The surface this binder covers is made largely of loops, where exposed aromatic side chains lie among acidic ones, with a few strand and helix residues alongside. It belongs to a DUF1033 domain-containing protein from Bacilli, and the binder is a nanobody.

Target sequence: MFKIIYMKADYEPWWQFDGWQDYIVSIEEFEAEEVFENALAEKLGQFRKKFPYENIKNQKYYAFWTHEEREYCEACEDDAQIYHGIIIEKE

Starting nanobody: EVQLVESGGGLVQPGGSLTLSCAASGFTFSDADLAWYRQAPGKKRELVAYIDTDGSSNYMKSVKGRFTISRDNAKNSVYLQMNSLRAEDTAVYYCAAYDFDIDLEYWGQGTLVTVSS

Here is the predicted structure of the unmutated complex.
């Protein structure tokens, strides 16, 4: 079982604060590795066209962002950077 | 040999303040992401705050506005300033360092913070 998890939060997906699951936008599941790899390559390609900044951790977590996508954080009293996170899970 | 040594824990009254320190050695500190975790009795360890190599930081929801993480690369140290402490902040606090390029993480031994009501 392979999963591609897409989330949006004001932190990169590898930081997984408690409650991070509330920020999941979508989960895609695949039984076959080849189908998963093709779907992942397509999704990463779409995100790379859309977002100029990217970081990858542990070959499992991808963060995509643009500096213009920020949201005011009242607790911080400042603007917070929004990240589009991709998480790979293999079971 | 990598070492992370936490200090500054203790007993404090609700509403009080405490500063935790973590002194690091055995790796290139400026290339590492740093974090504080905590574990209360009977609970899973949870991420409290992180600070990356660029100095960007973030916090768990319940401590935003009360806690501040900082780093001093010249002293190979990371700090957690804890203000407005509450009983639910009672836990063992752990310093952690991540070198994601080589998929390594390092942990300290922990320092106990007790907030008595």
């Amino acid at each position: 079982m392979f999963k591609i998890i897409y989330m949006k939060a004001d932190y990169e997906p590898w930081w997984q604060f408690d409650g991070w699951q509330d920020y999941i936008v979508s989960i895609e599941e695949f039984e076959a590795e080849e189908v998963f790899e093709n779907a992942l390559a397509e999704k990463l390609g779409q995100f790379r066209k859309k977002f100029p900044y990217e970081n990858i951790k542990n070959q499992k977590y991808y963060a995509f962002w643009t500096h213009e996508e920020r949201e005011y954080c009242e607790a911080c009293e400042d603007d917070a950077q929004i990240y589009h996170g991709i998480i790979i899970e293999k079971e | 040999e990598v070492q992370l040594v936490e200090s500054g824990g203790g007993l404090v009254q609700p509403g009080g303040s405490l500063t935790l320190s973590c002194a690091a050695s055995g790796f290139t500190f400026s290339d590492a992401d740093l974090a504080w975790y905590r574990q209360a009795p009977g609970k899973k360890r949870e991420l409290v705050a992180y600070i990356d190599t660029d100095g960007s930081s973030n916090y768990m929801k319940s401590v935003k506005g009360r806690f501040t993480i900082s780093r001093d690369n010249a002293k190979n140290s990371v700090y957690l300033q804890m203000n407005s402490l509450r009983a639910e902040d009672t836990a063992v606090y752990y310093c952690a360092a991540y070198d994601f390029d080589i998929d390594l993480e390092y942990w300290g031994q922990g320092t106990l913070v007790t907030v008595s009501s």

All structures and binding effects here come from computed models, not measurements. Numbering runs sequentially along each chain, without an antibody scheme.

At the start, the target's W15 and F17 lie against the binder's CDR loops and framework, including L47. CDR2 hydrogen-bonds to target D10 and E12, while CDR3 reaches target W14 and K57. Each variant is made from the best design so far.

N58W replaces a CDR2 asparagine that hydrogen-bonds to the backbone and side chain of target D10 and rests against F17. The variant shows greatly reduced predicted binding. No reliable pose emerges, plausibly because tryptophan is too bulky to reproduce those bonds.

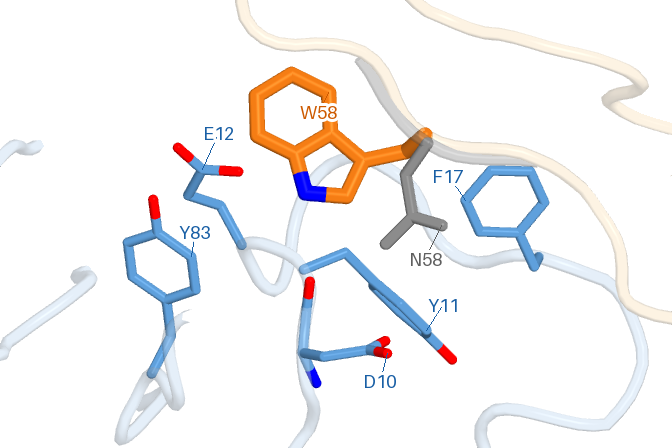
N58W laid onto the earlier pose, with the old side chain gray, the new one orange, and target residues including D10 and F17 blue. Each close-up shows one of several predicted models, with close polar atoms joined by dashes; a bond that most other predictions lack is treated as absent in the text.

S56R changes a CDR2 serine with no steady target contact. Where this mutation is made, predicted affinity climbs. The arginine only grazes target E12 and Y83, so the benefit may come from positive charge near an acidic patch. S56R is carried forward.

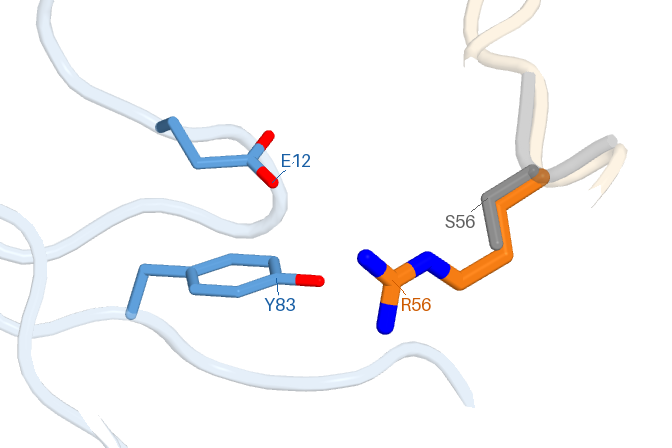
S56R beside target E12 and Y83.

Consider N58W with F100K, replacing both the asparagine bonded to target D10 and a CDR3 ring lying against target K57. Relative to the best design so far, predicted affinity is sharply lowered. The binder has no dependable placement, but N58W did this alone, so the lysine's effect is unknown.

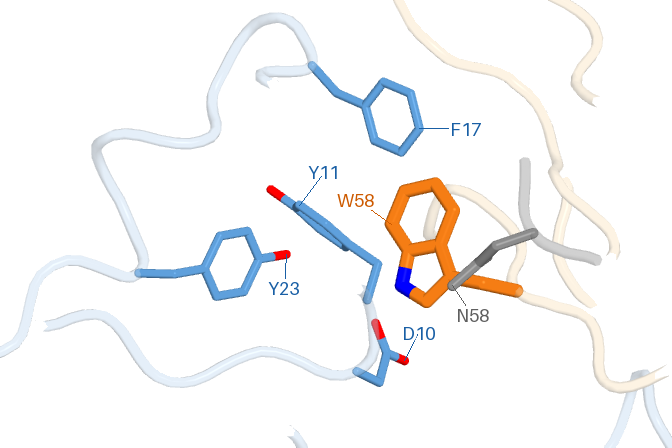
N58W near target D10, Y11, F17 and Y23.

R56Y, N58T and D103T alter binder residues that meet target E12, D10 and N58, respectively. With these in place, modelled binding falls steeply, and no trustworthy pose remains. Losing the arginine's charge and the asparagine's hydrogen bonds could both matter.

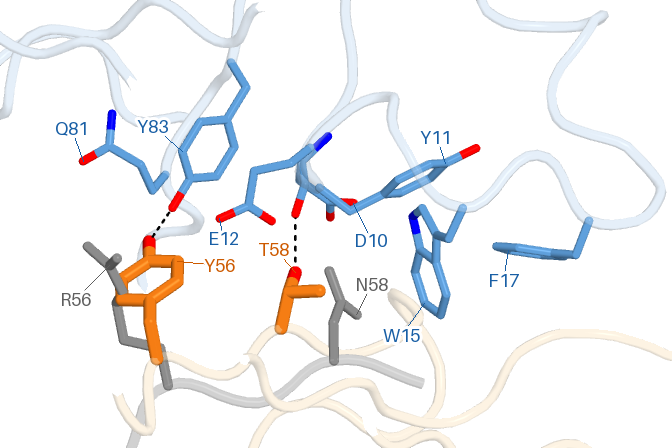
N58T and R56Y with target D10, E12, F17 and Y83.

Y50D removes a CDR2 ring nestled against target Y11, W15 and F17, while F100L shrinks the side chain on target K57. The variant shows much weaker predicted binding. Its pose is uncertain, though a carboxylate would probably be costly to bury among aromatic rings.

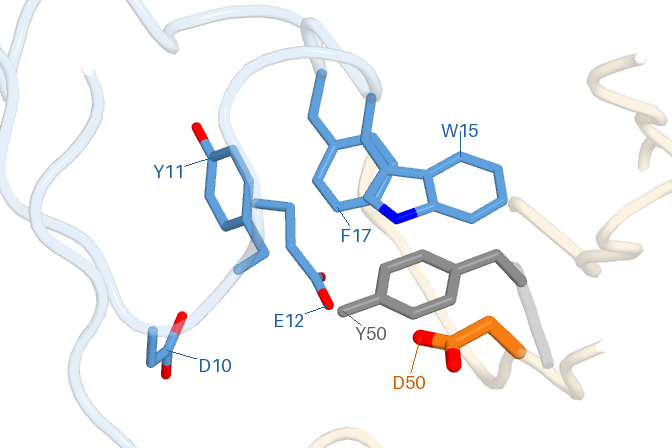
Y50D among target Y11, W15 and F17.

A35V enlarges a CDR1 alanine that just reaches target W15. Where it is made, predicted affinity is roughly preserved. Valine sits more fully against W15, but the added contact brings no clear benefit, and alanine stays.

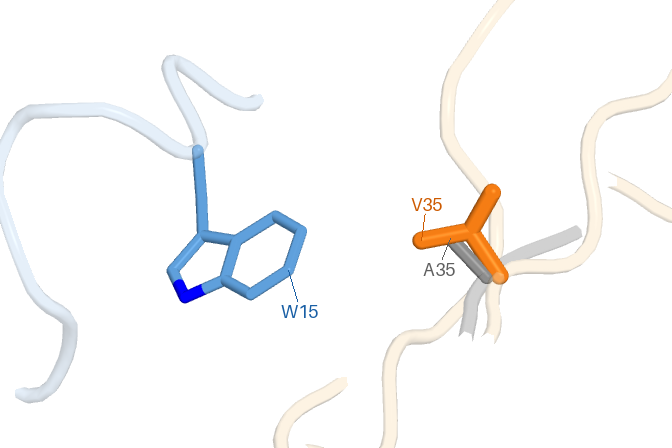
A35V next to target W15.

Consider L34H, N58D and D103E. Binder L34 has no steady contact, N58 bonds to target D10, and D103 leans on the target's own N58. Predicted affinity is lowered. Binder D58 keeps the F17 contact but trades the hydrogen bonds for a negative charge beside D10, a likely source of repulsion. H34 brushes target W15, and E103 brushes target N58 and Q59. Elsewhere, binder Y50 and K64 lose their packing against target Y11 and A75, respectively.

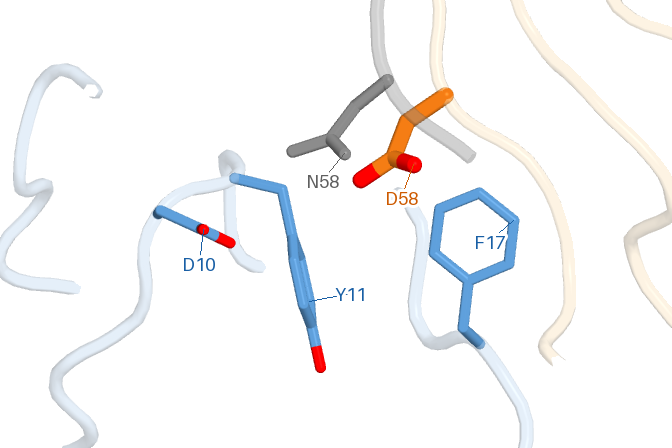
N58D with target D10, Y11 and F17.

Y50M changes only the tyrosine that spans target Y11, W15 and F17. With it in place, computed binding falls. Methionine still meets W15 and F17 but misses Y11, suggesting that a broad ring fills this site better than a flexible hydrophobic chain.

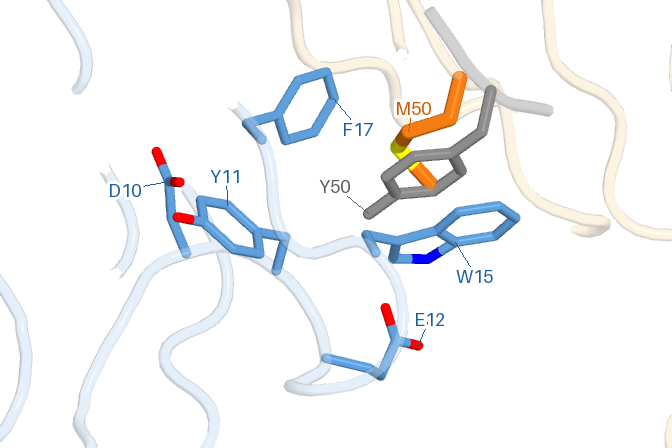
Y50M near target Y11, E12, W15 and F17.

R56Y and Y59W replace CDR2 residues in light contact with the target, the first at E12 and Y83, the second at F17. The variant shows greatly reduced predicted binding and no reliable pose. Such slight original contacts do not explain so large a loss.

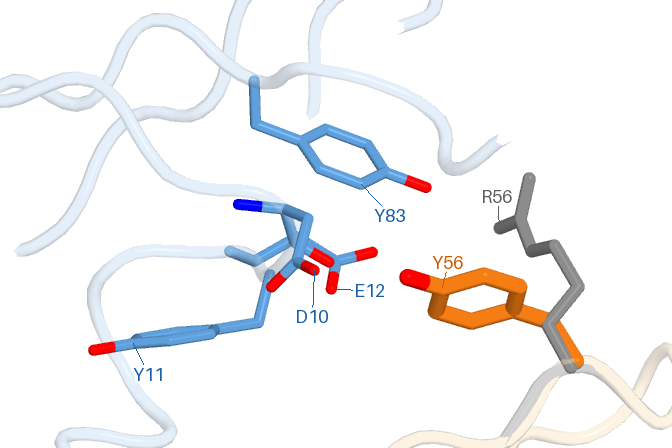
R56Y laid onto the earlier pose, near target E12 and Y83.

Y50K and N58Y change both the ring against the target's aromatic cluster and the amide bonded to target D10. Where they are made, predicted affinity drops a long way, and the binder cannot be placed with confidence. Each position has already proved sensitive alone, so both may contribute.

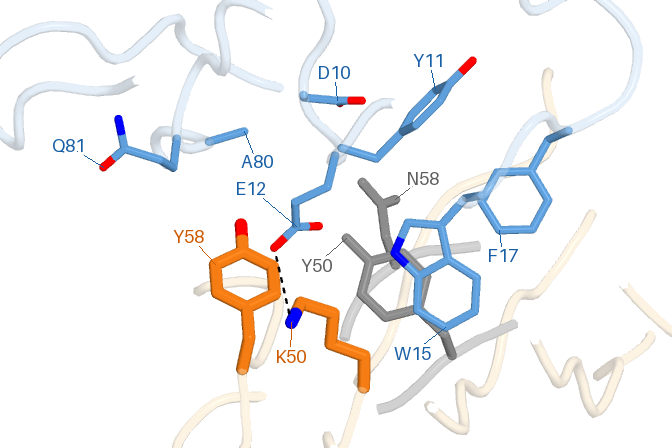
Y50K and N58Y with target D10, Y11, W15 and F17.

Consider D33S, at a CDR1 residue lying against target W15, with R56K, near target E12 and Y83. Expected affinity is greatly lowered, and no convincing pose appears. Lysine keeps the positive charge, so the cause may be the loss of D33, of arginine's particular shape, or of both.

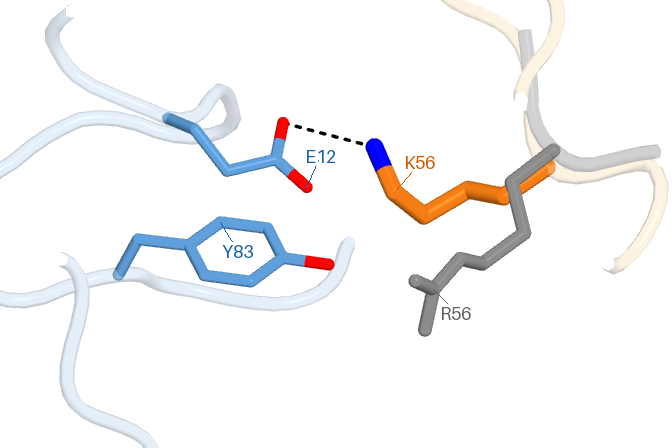
R56K beside target E12 and Y83.

R56V changes only the arginine that skims target E12 and Y83. With valine in place, predicted binding falls. This short, neutral side chain makes no lasting contact, as was true of serine, supporting the idea that reach and charge help here.

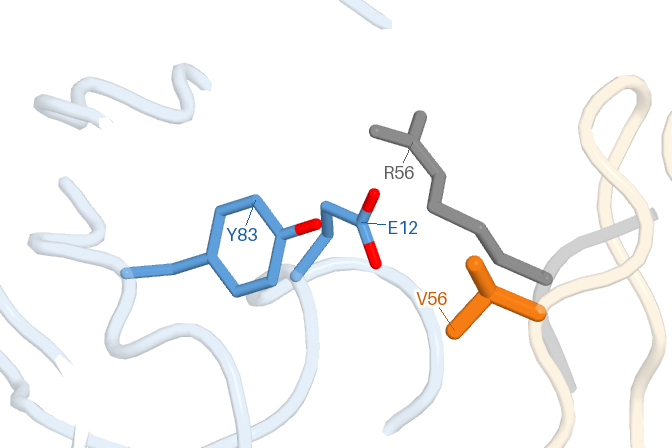
R56V with target E12 and Y83.

Y59P, F100R and D103N replace binder residues that touch target F17 (lightly), K57 and N58, respectively. The variant shows far weaker modelled binding, with no settled pose. Proline could distort the CDR2 backbone and arginine could repel K57, but their effects cannot be separated.

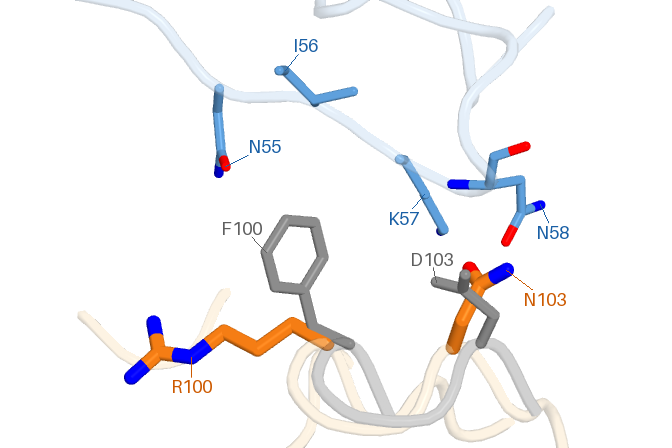
F100R and D103N laid onto the earlier pose, near target K57 and N58.

D33R, R56Y and F100S span all three CDRs, at residues meeting target W15, E12 and K57, respectively. Where they are made, predicted affinity plunges. The model finds no dependable arrangement, perhaps because several parts of the interface are disturbed at once.

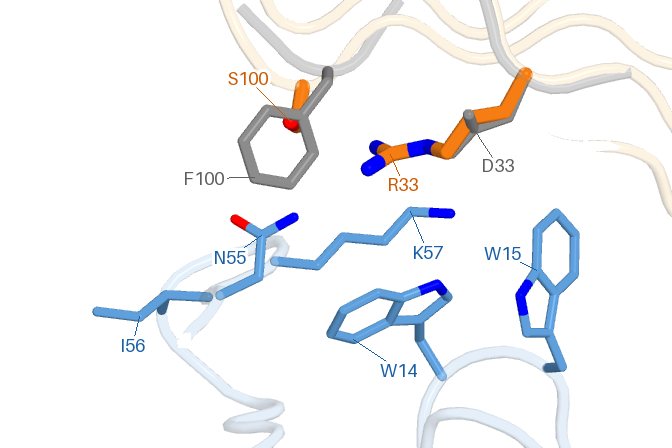
F100S and D33R laid onto the earlier pose, near target W14, W15 and K57.

Consider R56S with Y98L, which remove the arginine near target E12 and a CDR3 tyrosine currently modelled against target K57. Predicted affinity is lowered. S56 makes no steady contact, L98 grazes target W15, and binder K61 gains a hydrogen bond to target Y23. Undoing S56R could account for the loss, leaving the leucine's effect open.

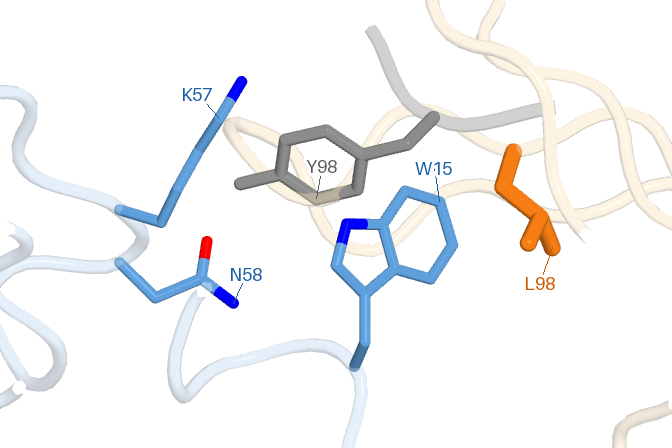
Y98L with target W15, K57 and N58.

L34S changes a CDR1 leucine that has no regular partner on the target. With it in place, computed binding stays about level. Serine finds no partner either, which may explain the indifference, and leucine is retained.

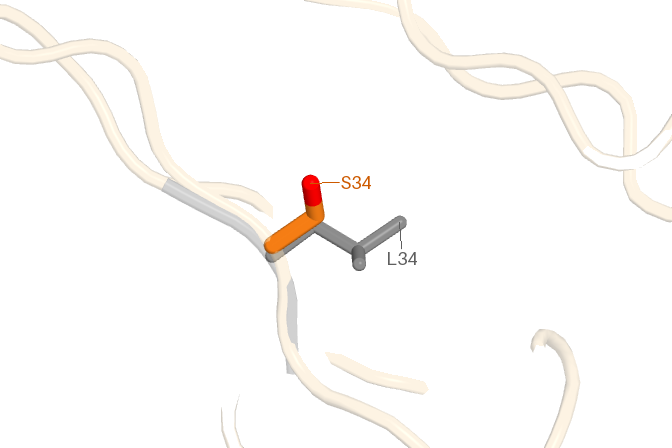
L34S, with no target residue near enough to draw.

A32Y enlarges a CDR1 residue with no steady contact, and F100M replaces the ring on target K57. The variant shows improved predicted binding. Y32 still makes no steady contact, and M100 only brushes target N55 and K57, so the contacts do not explain the gain. Both mutations join S56R in the best design so far.

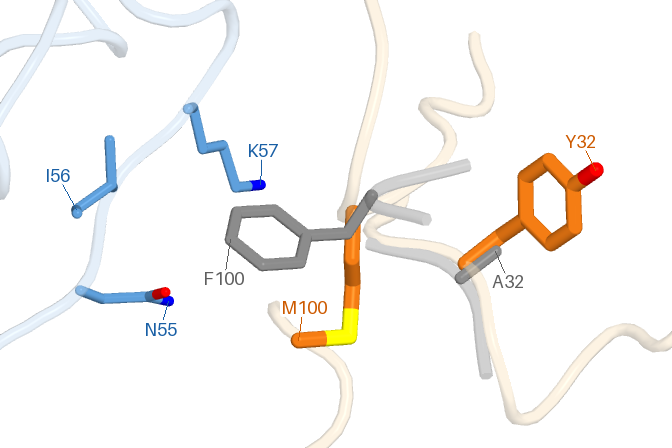
F100M and A32Y, with target N55, I56 and K57.

Y98L, D99N and M100F rework CDR3, where Y98 now rests on target W15, D99 has no steady partner, and M100 skims target N55 and K57. Where these are made, predicted affinity climbs. L98 keeps the W15 contact, the restored F100 lies against target W14, W15 and K57, and binder D101 gains a salt bridge to K57. The loop may seat better as a whole, though no single mutation can take the credit. All three are carried forward.

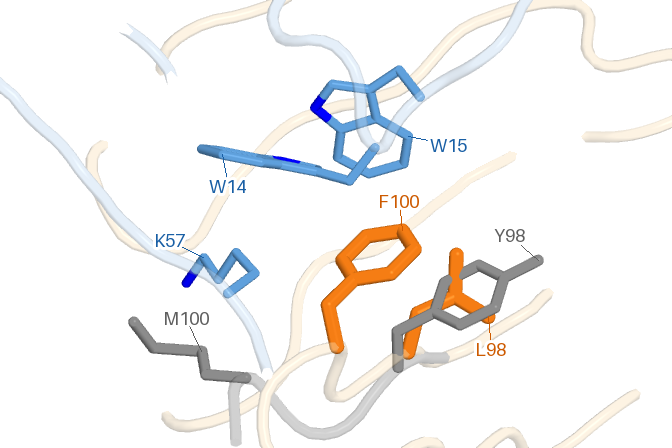
M100F and Y98L near target W14, W15 and K57, with the old binder laid onto the new pose.

Consider L98N with F100L, replacing the leucine on target W15 and the ring spanning W14, W15 and K57. Relative to the best design so far, predicted affinity is lowered. N98 only grazes K57, L100 keeps W14 and K57, and the salt bridge from binder D101 disappears. Neither new side chain covers W15, a plausible reason for the decline.

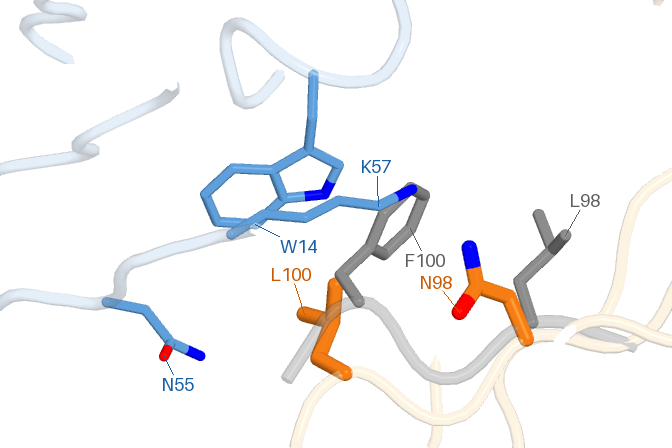
F100L and L98N near target W14, N55 and K57, with the old binder laid onto the new pose.

The best design overall differs from the start by A32Y, S56R, Y98L and D99N. It is predicted to bind far better than the start, with moderate confidence in the modelled interface.

Its sequence: EVQLVESGGGLVQPGGSLTLSCAASGFTFSDYDLAWYRQAPGKKRELVAYIDTDGRSNYMKSVKGRFTISRDNAKNSVYLQMNSLRAEDTAVYYCAALNFDIDLEYWGQGTLVTVSS

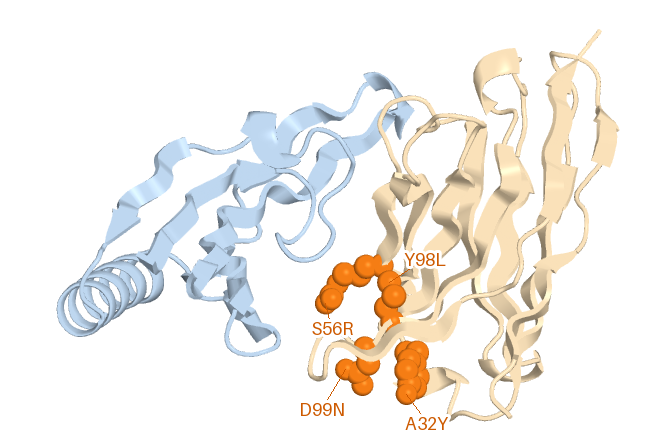
The whole final complex, with the target pale blue, the binder pale orange, and side chains that differ from the start as orange spheres.

The predictions favor a binder that covers the target's aromatic loop residues and pairs with the polar groups around them. In CDR2, they favor tyrosine at 50, spanning target Y11, W15 and F17 and hydrogen-bonding to E12, and asparagine at 58, whose neutral amide bonds to target D10. Arginine is preferred at 56, although its contact is light at most. Binder D33, L47 and M60 complete the cover over W15 and F17, while K61 and K64 pair with target Y23 and D10, though none of these five is tested alone.

In CDR3, the favored combination is hydrophobic L98 on target W15 and aromatic F100 across W14, W15 and K57, with binder D101 and D103 bonding to target K57 and N58. Methionine at 100 also appears in an improved design, so a ring there is not essential.

The modest changes A35V and L34S offer no predicted gain. The models argue against removing the ring at binder position 50, placing bulk or negative charge at 58, and putting a short neutral residue at 56. They also disfavor charged or small polar side chains at 100, although that evidence, like the case against charge at 58, comes only from combined mutations.